The target was a transcriptional regulator of the Spx/MgsR family from Bacillota.

Target sequence: MALLFIEYPKCSTCQKAKRWLDSRAIAYEDRHIVEENPTEEELTAWIQKSGMPIKKFWNTSGQLYRQMELSRKLPEMSLEDQIKLLSTNGMLCKRPILVGEDFVLTGFREKEWEERISR

Starting minibinder sequence: GQEEGFNEENFTEEAFYQFLEENVSIDDELEEMKEMFFKMLDSVLAKIESEKERERVEKRMMISFMRFVLEYKKEKKREEKKKKQ

Modelled complex:
């Protein structure tokens, strides 16, 4: 019972991931990515635990990401500054985010989730 | 009906960004192509002074990119089937 599922309810990818978890009776805490957006401390810990580059935590396909010209700006920003910016608005975050005891996943890839949530 | 969101009558920017999230962010090659697409789009739009024409061109290029993504995915599936023979 240590899974945290952070999602945007209107996002079809998040809805698909939620159905996948429910269909396998996997217990999780449900958290709204905009109303309770990730904090700097959480992002720092999750990026470290995930072993993934911070790019995997950015919603690179998002409208806000493009409007802020982040593809151009992010390469010039330190990791610390990127985490600060990422923590300011949940719509900047890749979703869903699944946080487990020993892993963090971003985005929904069924094969990846199946491998990490051994069932 | 199966092409909803892929023509000028049904197009919205919201649908476009939802399409990218669902179809592009799961494939590294498509992610690179998306980045190249946006660079090209920004370059084209910068040369257009009319706001009305910029909106029209942006919409058409976004629709074209979505169609490209779908064709790319169909071709990848065909190649995977041939490799199983």
């Amino acid at each position: 019972m240590a899974l945290l599922f952070i999602e945007y309810p209107k996002c079809s990818t998040c809805q698909k991931a939620k159905r996948w978890l429910d269909s396998r009776a996997i217990a999780y805490e449900d958290r709204h990515i905009v109303e309770e957006n990730p904090t700097e401390e959480e992002l720092t810990a999750w990026i470290q635990k995930s072993g993934m580059p911070i790019k995997k935590f950015w919603n690179t396909s998002g409208q806000l990401y493009r409007q802020m010209e982040l593809s151009r700006k992010l390469p010039e920003m330190s990791l610390e500054d990127q985490i600060k910016l990422l923590s300011t608005n949940g719509m900047l975050c890749k979703r869903p985010i699944l946080v487990g005891e020993d892993f963090v996943l971003t985005g929904f890839r069924e094969k990846e989730w199946e491998e990490r949530i051994s069932r | 009906g199966q092409e909803e969101g892929f023509n000028e009558e049904n197009f919205t920017e919201e649908a476009f960004y939802q399409f990218l999230e669902e179809n592009v962010s799961i494939d590294d090659e498509l992610e690179e192509m998306k980045e190249m697409f946006f660079k090209m789009l920004d370059s084209v739009l910068a040369k257009i002074e009319s706001e009305k024409e910029r909106e029209r061109v942006e919409k058409r290029m976004m629709i074209s990119f979505m169609r490209f993504v779908l064709e790319y995915k169909k071709e990848k599936k065909r190649e995977e089937k041939k490799k199983k023979q």

The structures were predicted and the outcomes computed from interface scores, with neither measured by experiment.

The first trial changed binder Ile26 to Val and scored about level with the starting design, which remained the current lead. Ile26, in the loop between the binder's first two helices, had made a backbone hydrogen bond to target Arg109. The smaller valine only grazed target Phe108 and Arg109, which suggested that this bond contributed little alone.

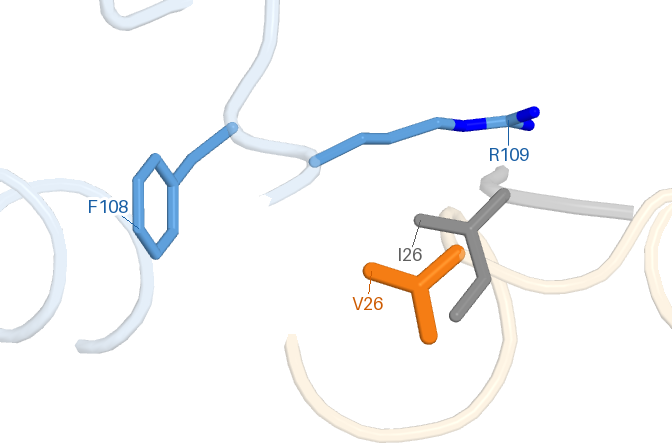
Binder Ile26 to Val, with the old side chain in gray, the new one in orange, and target Phe108 and Arg109 in blue. Only one of the repeated predictions is pictured each time, with dashes for its possible hydrogen bonds; some don't hold up in repeat predictions, and the text doesn't count them.

Changing Glu35 to Gln in the binder's second helix ranked worse than the current lead. The glutamate had formed a salt bridge with target Lys55, whereas the glutamine merely brushed target Ser71. Glutamine has nearly the same shape but no charge, so the missing charge was the likely cause, although binder Glu22 also lost its hydrogen bond to target Ser12.

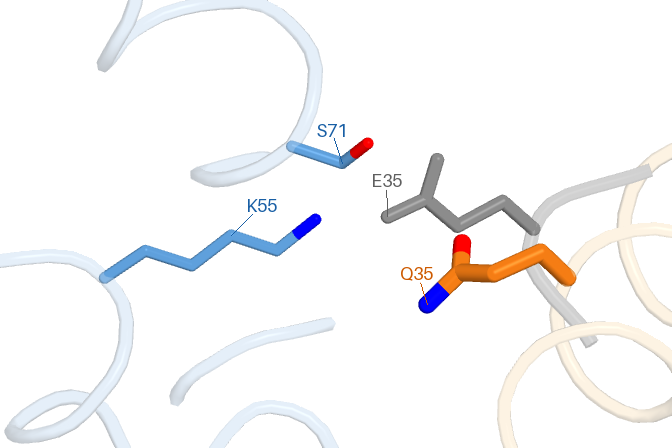
Binder Glu35 to Gln, shown with target Lys55 and Ser71.

With Gln18 to Asp in its first helix, the binder ranked about the same, and the replacement was not kept. Neither side chain had a lasting contact with the target. Binder Glu21 gained packing against target Arg95, to no evident benefit.

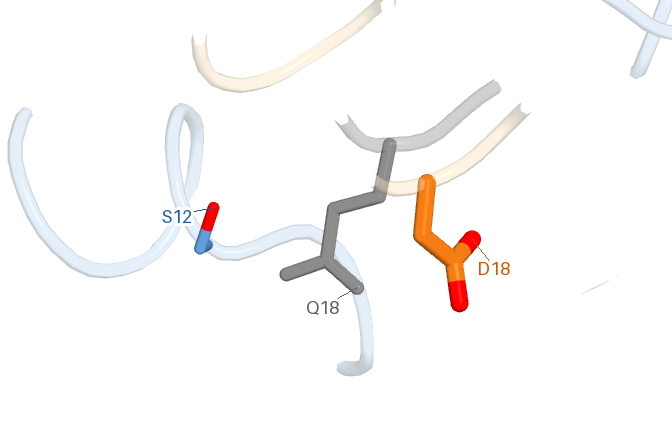
Binder Gln18 to Asp, shown with target Ser12.

The next trial, binder Glu22 to Pro, underperformed in silico. From the first helix, Glu22 had rested against target Ser12 and hydrogen-bonded to it, while proline made only glancing contact with target Ser12 and Thr13. Proline has no polar side chain to supply that bond, and its lack of a backbone amide hydrogen may also have strained the helix.

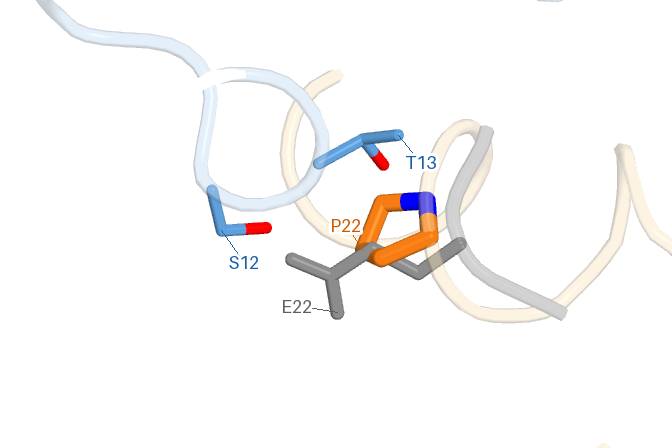
Binder Glu22 to Pro, with target Ser12 and Thr13.

Tyr17 to Leu, also in the binder's first helix, scored below the current lead. The tyrosine had lain against target Gly62 and Gln63, and leucine reached only Gln63. Binder Glu13 meanwhile traded its hydrogen bond to target Gln63 for a salt bridge with target Arg66. A flat ring probably covered the backbone exposed at the glycine better than a shorter, branched side chain could.

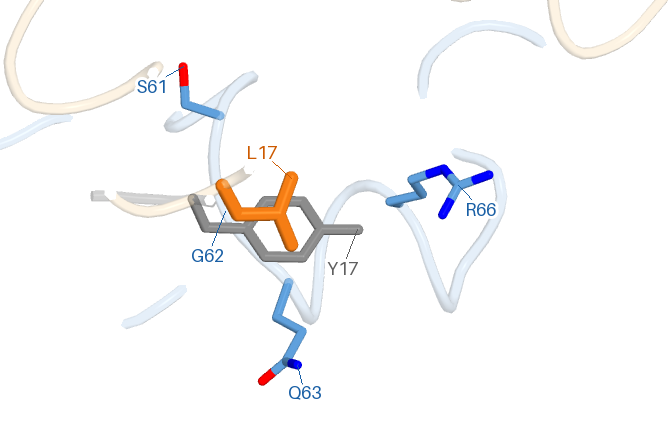
Binder Tyr17 to Leu, with target Ser61, Gly62, Gln63 and Arg66.

One trial combined binder Gln18 to Ser, Glu21 to Tyr and Glu31 to Ser, and it ranked far worse. In the current lead, Glu21 had a salt bridge with target Arg95, and Glu31 in the second helix had a hydrogen bond to target Thr60. The variant could not be placed reliably on the target. Removing two interacting acids was a plausible cause, but no single replacement could be blamed.

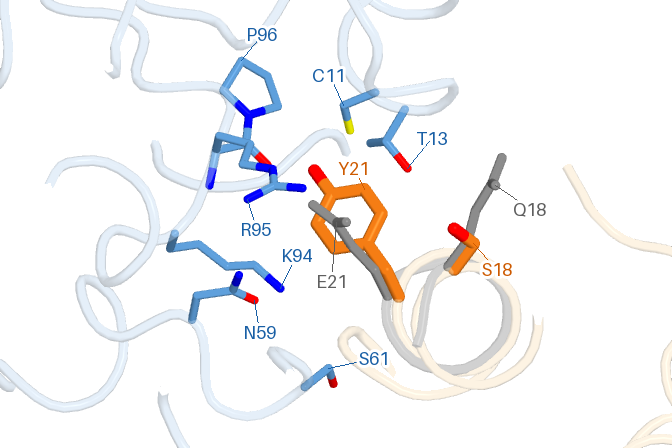
Binder Glu21 to Tyr and Gln18 to Ser, overlaid on the earlier design's pose, with target residues including Cys11, Thr13, Lys94 and Arg95.

Asn7 to Thr, in a loop near the binder's amino terminus, left the ranking essentially unchanged and was not carried forward. Neither residue engaged the target consistently, as would be expected of a position outside the interface.

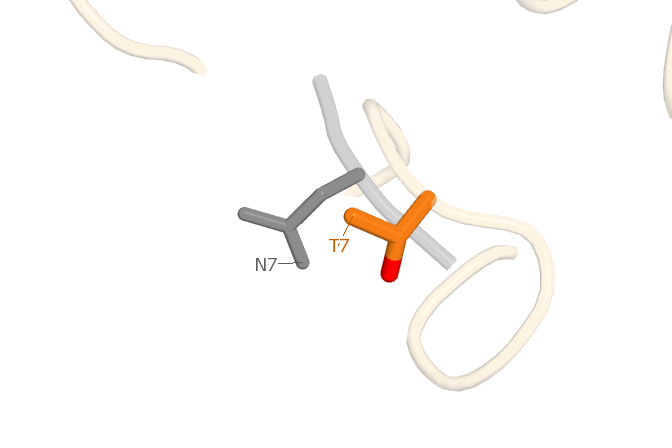
Binder Asn7 to Thr, with no target residue near enough to draw.

Together, binder Leu20 to Ala, Ile26 to Ala and Phe38 to Gln scored far below the current lead. Leu20 in the first helix had lightly touched target Ser61, Ile26 had its backbone bond to target Arg109, and Phe38 in the second helix had leaned on target Arg66. The prediction gave no dependable arrangement for the variant. Losing so much hydrophobic bulk may have disturbed the interface, the binder's own fold, or both.

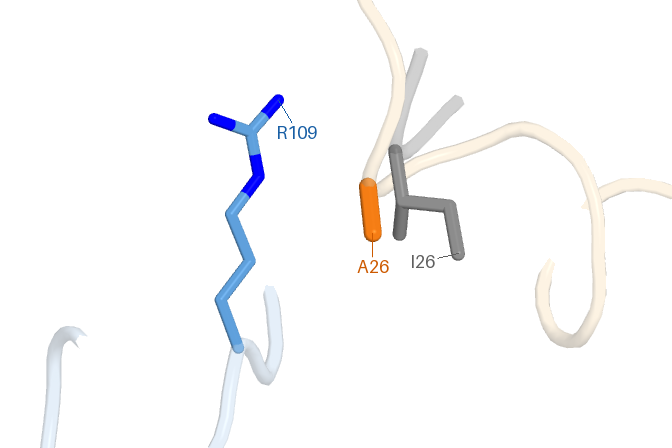
Binder Ile26 to Ala, shown with target Arg109.

A variant carrying binder Glu21 to Asp, Glu22 to Ile and Phe38 to Tyr was far inferior by the score. The original residues had contacted target Arg95, Ser12 and Arg66, respectively, and the new complex was too uncertain for its contacts to be read. A shorter acid, a lost hydrogen-bonding group and an added ring hydroxyl could each have contributed, but the trial did not separate them.

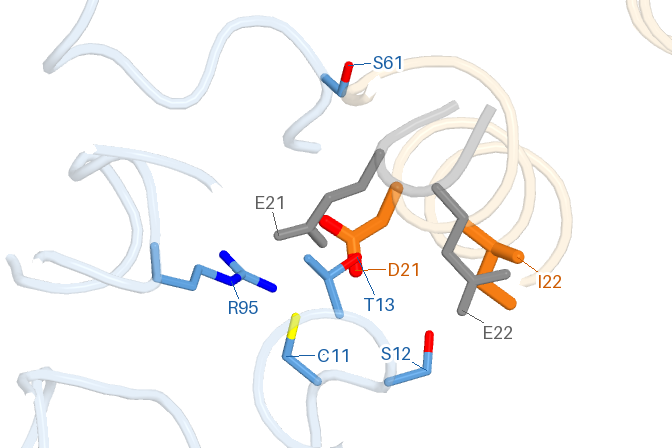
Binder Glu21 to Asp and Glu22 to Ile, with target Cys11, Ser12, Thr13, Ser61 and Arg95.

Binder Ile26 to Pro ranked on a par with the current lead and was not adopted. The backbone hydrogen bond to target Arg109 survived, and neighboring binder Ser25 gained a hydrogen bond to target Ser61. The loop apparently accommodated proline's restricted backbone without profiting from it.

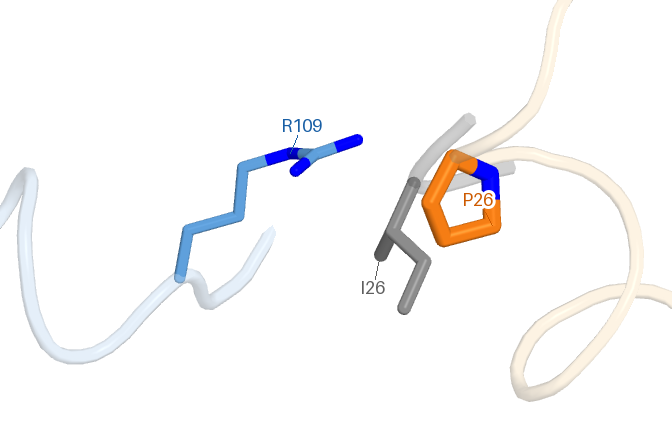
Binder Ile26 to Pro, shown with target Arg109.

The combination of binder Leu20 to Val, Glu31 to Thr and Val69 to Ala underperformed in silico. Val20 packed against target Ser61 more fully than the leucine had, but Thr31 did not keep the hydrogen bond to target Thr60, and binder Lys34 lost its bond to target Ser61. Position 69, in the binder's third helix, had no stable target contact in either form. The lost polar contacts offered one explanation, though the effect of each replacement remained unresolved.

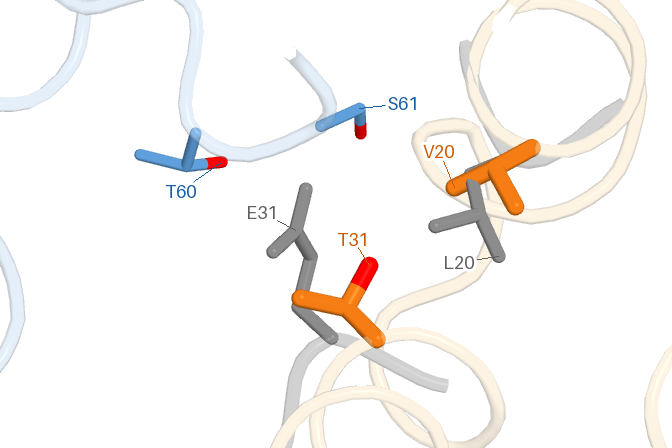
Binder Glu31 to Thr and Leu20 to Val, with target Thr60 and Ser61.

Binder Ile26 to Tyr scored above the starting design and became the current lead. The tyrosine kept the backbone hydrogen bond to target Arg109 and added packing against target Lys94, Gly107 and Arg109. Binder Ser25 gained a hydrogen bond to target Ser61 as binder Lys34 lost one. An aromatic ring can lie along the carbon stems of lysine and arginine, and that extra coverage probably explained why tyrosine helped where the smaller valine and proline had not.

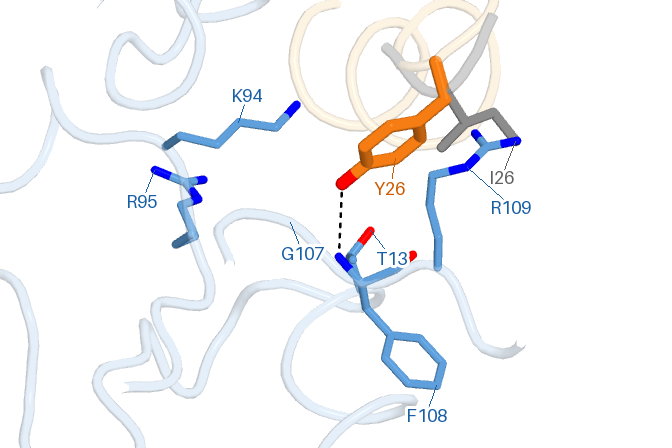
Binder Ile26 to Tyr, with target Thr13, Lys94, Arg95, Gly107, Phe108 and Arg109.

Made alone on the design carrying Tyr26, binder Val69 to Ala ranked worse. Again neither residue held a contact with the target, although binder Tyr26 no longer packed against target Gly107. Direct contacts did not explain the result; the valine may have supported the binder's fold. It also raised the possibility that this replacement had contributed to the earlier combined loss.

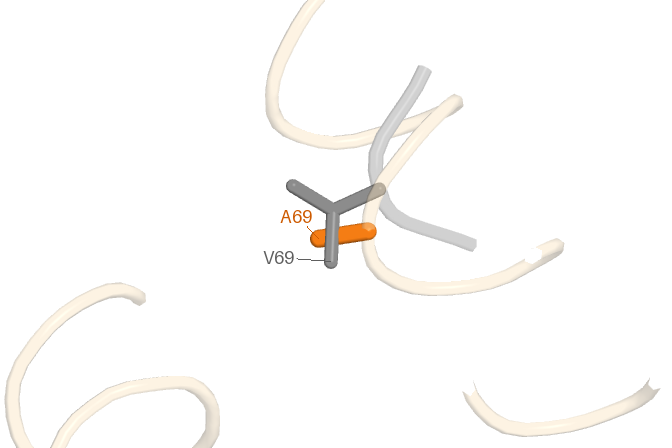
Binder Val69 to Ala, with no target residue within drawing range.

Glu13 to Asp, in the binder's first helix, made no appreciable difference to the score, and the current lead stood. The shorter acid gave up the hydrogen bond to target Gln63 and scarcely reached that residue, so the bond appeared dispensable.

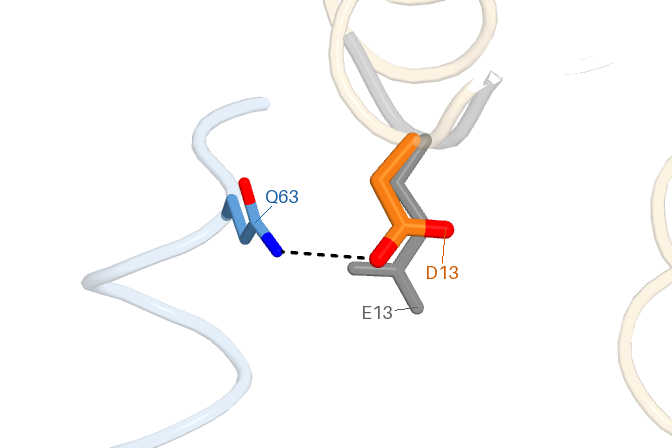
Binder Glu13 to Asp, shown with target Gln63.

In the binder's second helix, Asp28 to Glu also scored about level and was not retained. Neither acid had a persistent target partner in this design. The hydrogen bond from binder Ser25 to target Lys94 disappeared, as did the packing of binder Tyr26 against target Gly107. Losing the Gly107 contact was therefore unlikely to account by itself for the result at binder position 69.

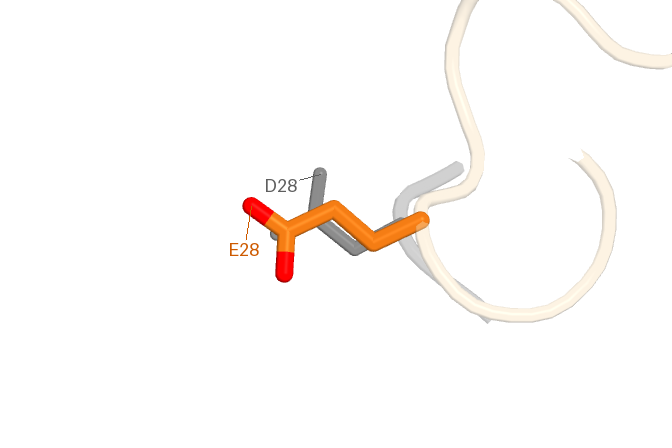
Binder Asp28 to Glu, with no target residue close enough to show.

Binder Glu35 to Tyr ranked far worse than the current lead. In that lead the glutamate hydrogen-bonded to target Ser71, which the tyrosine only skimmed, and a regained bond from binder Lys34 to target Ser61 did not compensate. Taken with the glutamine trial, this suggested that the site favored a carboxylate, and that a bulky neutral ring was a particularly poor substitute.

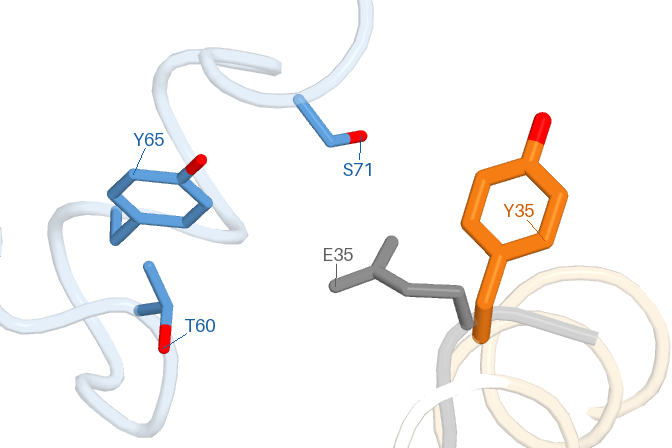
Binder Glu35 to Tyr, with target Thr60, Tyr65 and Ser71.

The next trial joined binder Ser25 to Arg, Glu31 to Ile and Glu58 to Lys, and it underperformed by a wide margin in silico. Ser25 had hydrogen-bonded to target Ser61 and Lys94, Glu31 had bonded to target Thr60, and Glu58 in the third helix had formed a salt bridge with target Arg66. No trustworthy placement emerged for the variant. Adding positive charge while removing acids probably suited this basic surface badly, though the individual effects were unknown.

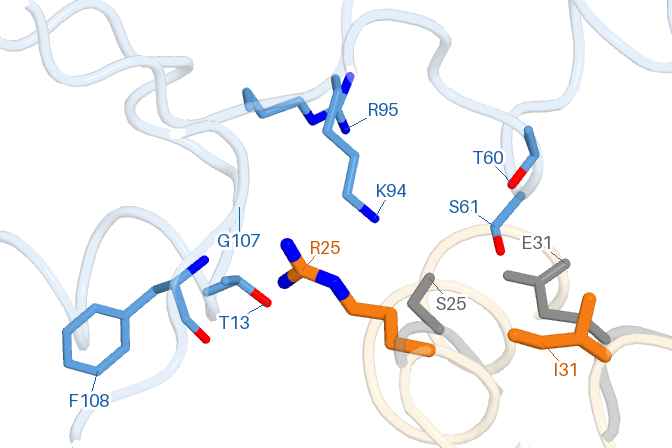
Binder Ser25 to Arg and Glu31 to Ile, overlaid on the earlier design's pose, with target residues including Thr60, Ser61, Lys94 and Arg95.

Another trial joined binder Gln18 to Arg, Lys34 to Gly and Glu58 to Asp; it outperformed the current lead in silico, and all three replacements were carried forward. Arg18 lost the glutamine's faint contact with target Ser12, Gly34 lost the lysine's hydrogen bond to the backbone of target Thr60, and Asp58 preserved the salt bridge with target Arg66.

Elsewhere, binder Glu21 gained packing against target Cys11 and a backbone hydrogen bond to target Thr13, and binder Ser25 gained a backbone bond to target Lys94. Hydrogen bonds from binder Tyr17, Glu22 and Ser25 to target Arg66, Ser12 and Ser61, respectively, were lost. The binder may have settled into a somewhat different position, but the improvement could not be assigned to any one replacement.

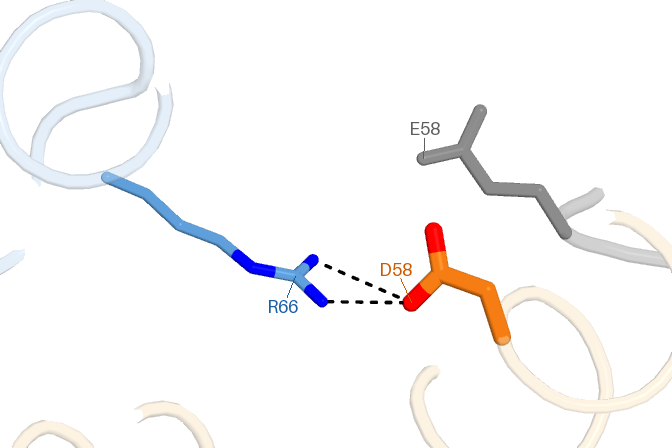
Binder Glu58 to Asp, shown with target Arg66.

Binder Glu31 to Lys was inferior by the score to the current lead and was not kept. Glu31 by then formed a salt bridge with target Lys94, and the lysine instead put a positive charge close to target Lys94 and Arg109. The backbone bond from binder Glu21 to target Thr13 and a salt bridge from binder Asp28 to target Lys56 also disappeared. Turning attraction into repulsion was the likeliest explanation.

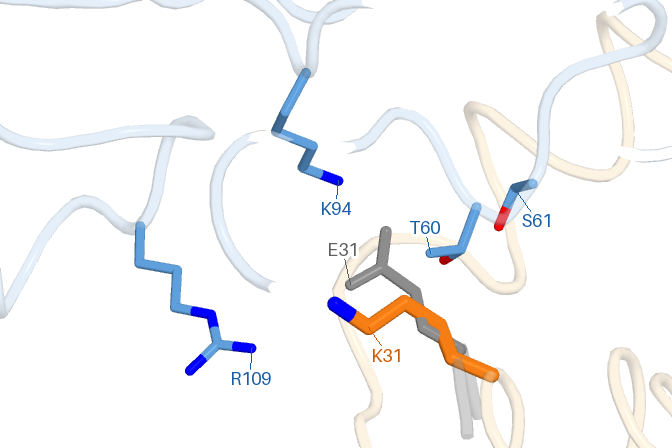
Binder Glu31 to Lys, with target Thr60, Ser61, Lys94 and Arg109.

The best design overall carried Gln18 to Arg, Ile26 to Tyr, Lys34 to Gly and Glu58 to Asp. It ranked far better than the starting binder, and its interface was predicted with confidence.

Final sequence: GQEEGFNEENFTEEAFYRFLEENVSYDDELEEMGEMFFKMLDSVLAKIESEKERERVDKRMMISFMRFVLEYKKEKKREEKKKKQ

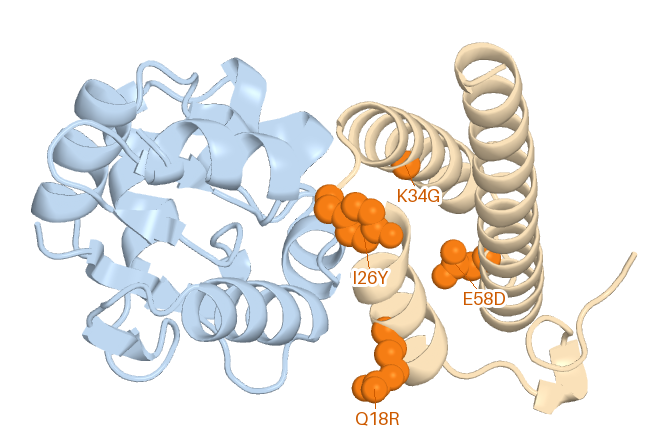
The whole final complex, with the target in pale blue, the binder in pale orange, and the side chains that differ from the start as orange spheres.

The predictions favored a binder that met this target's lysines and arginines with acids. In the final model, binder Glu21 paired with target Arg95, binder Asp28 with target Lys56 and Arg109, binder Glu31 with target Lys94, and binder Asp42 and Asp58 with target Arg66. Binder Glu35 paired with target Lys55 and hydrogen-bonded to target Tyr65 and Ser71. Single replacements supported glutamate most clearly at binder positions 35 and 31, while the case for those other acids rested on modelled contacts and combined trials.

The predictions also favored aromatic rings at binder position 17, over target Gly62 and Gln63, and at binder position 26, although the contacts Tyr26 made on its introduction were not among those of the final interface. Binder Leu20, Phe38 and Lys39 added packing, and binder Ser25 a backbone hydrogen bond, but none was tested alone. Binder positions 7, 13 and 18 tolerated the single replacements tried there. The changes to avoid in the binder, by these predictions, were a neutral residue at 35, a positive charge at 31, leucine in place of the ring at 17, proline in the helix at 22, and trimming Val69 to alanine, even though it lay outside the interface.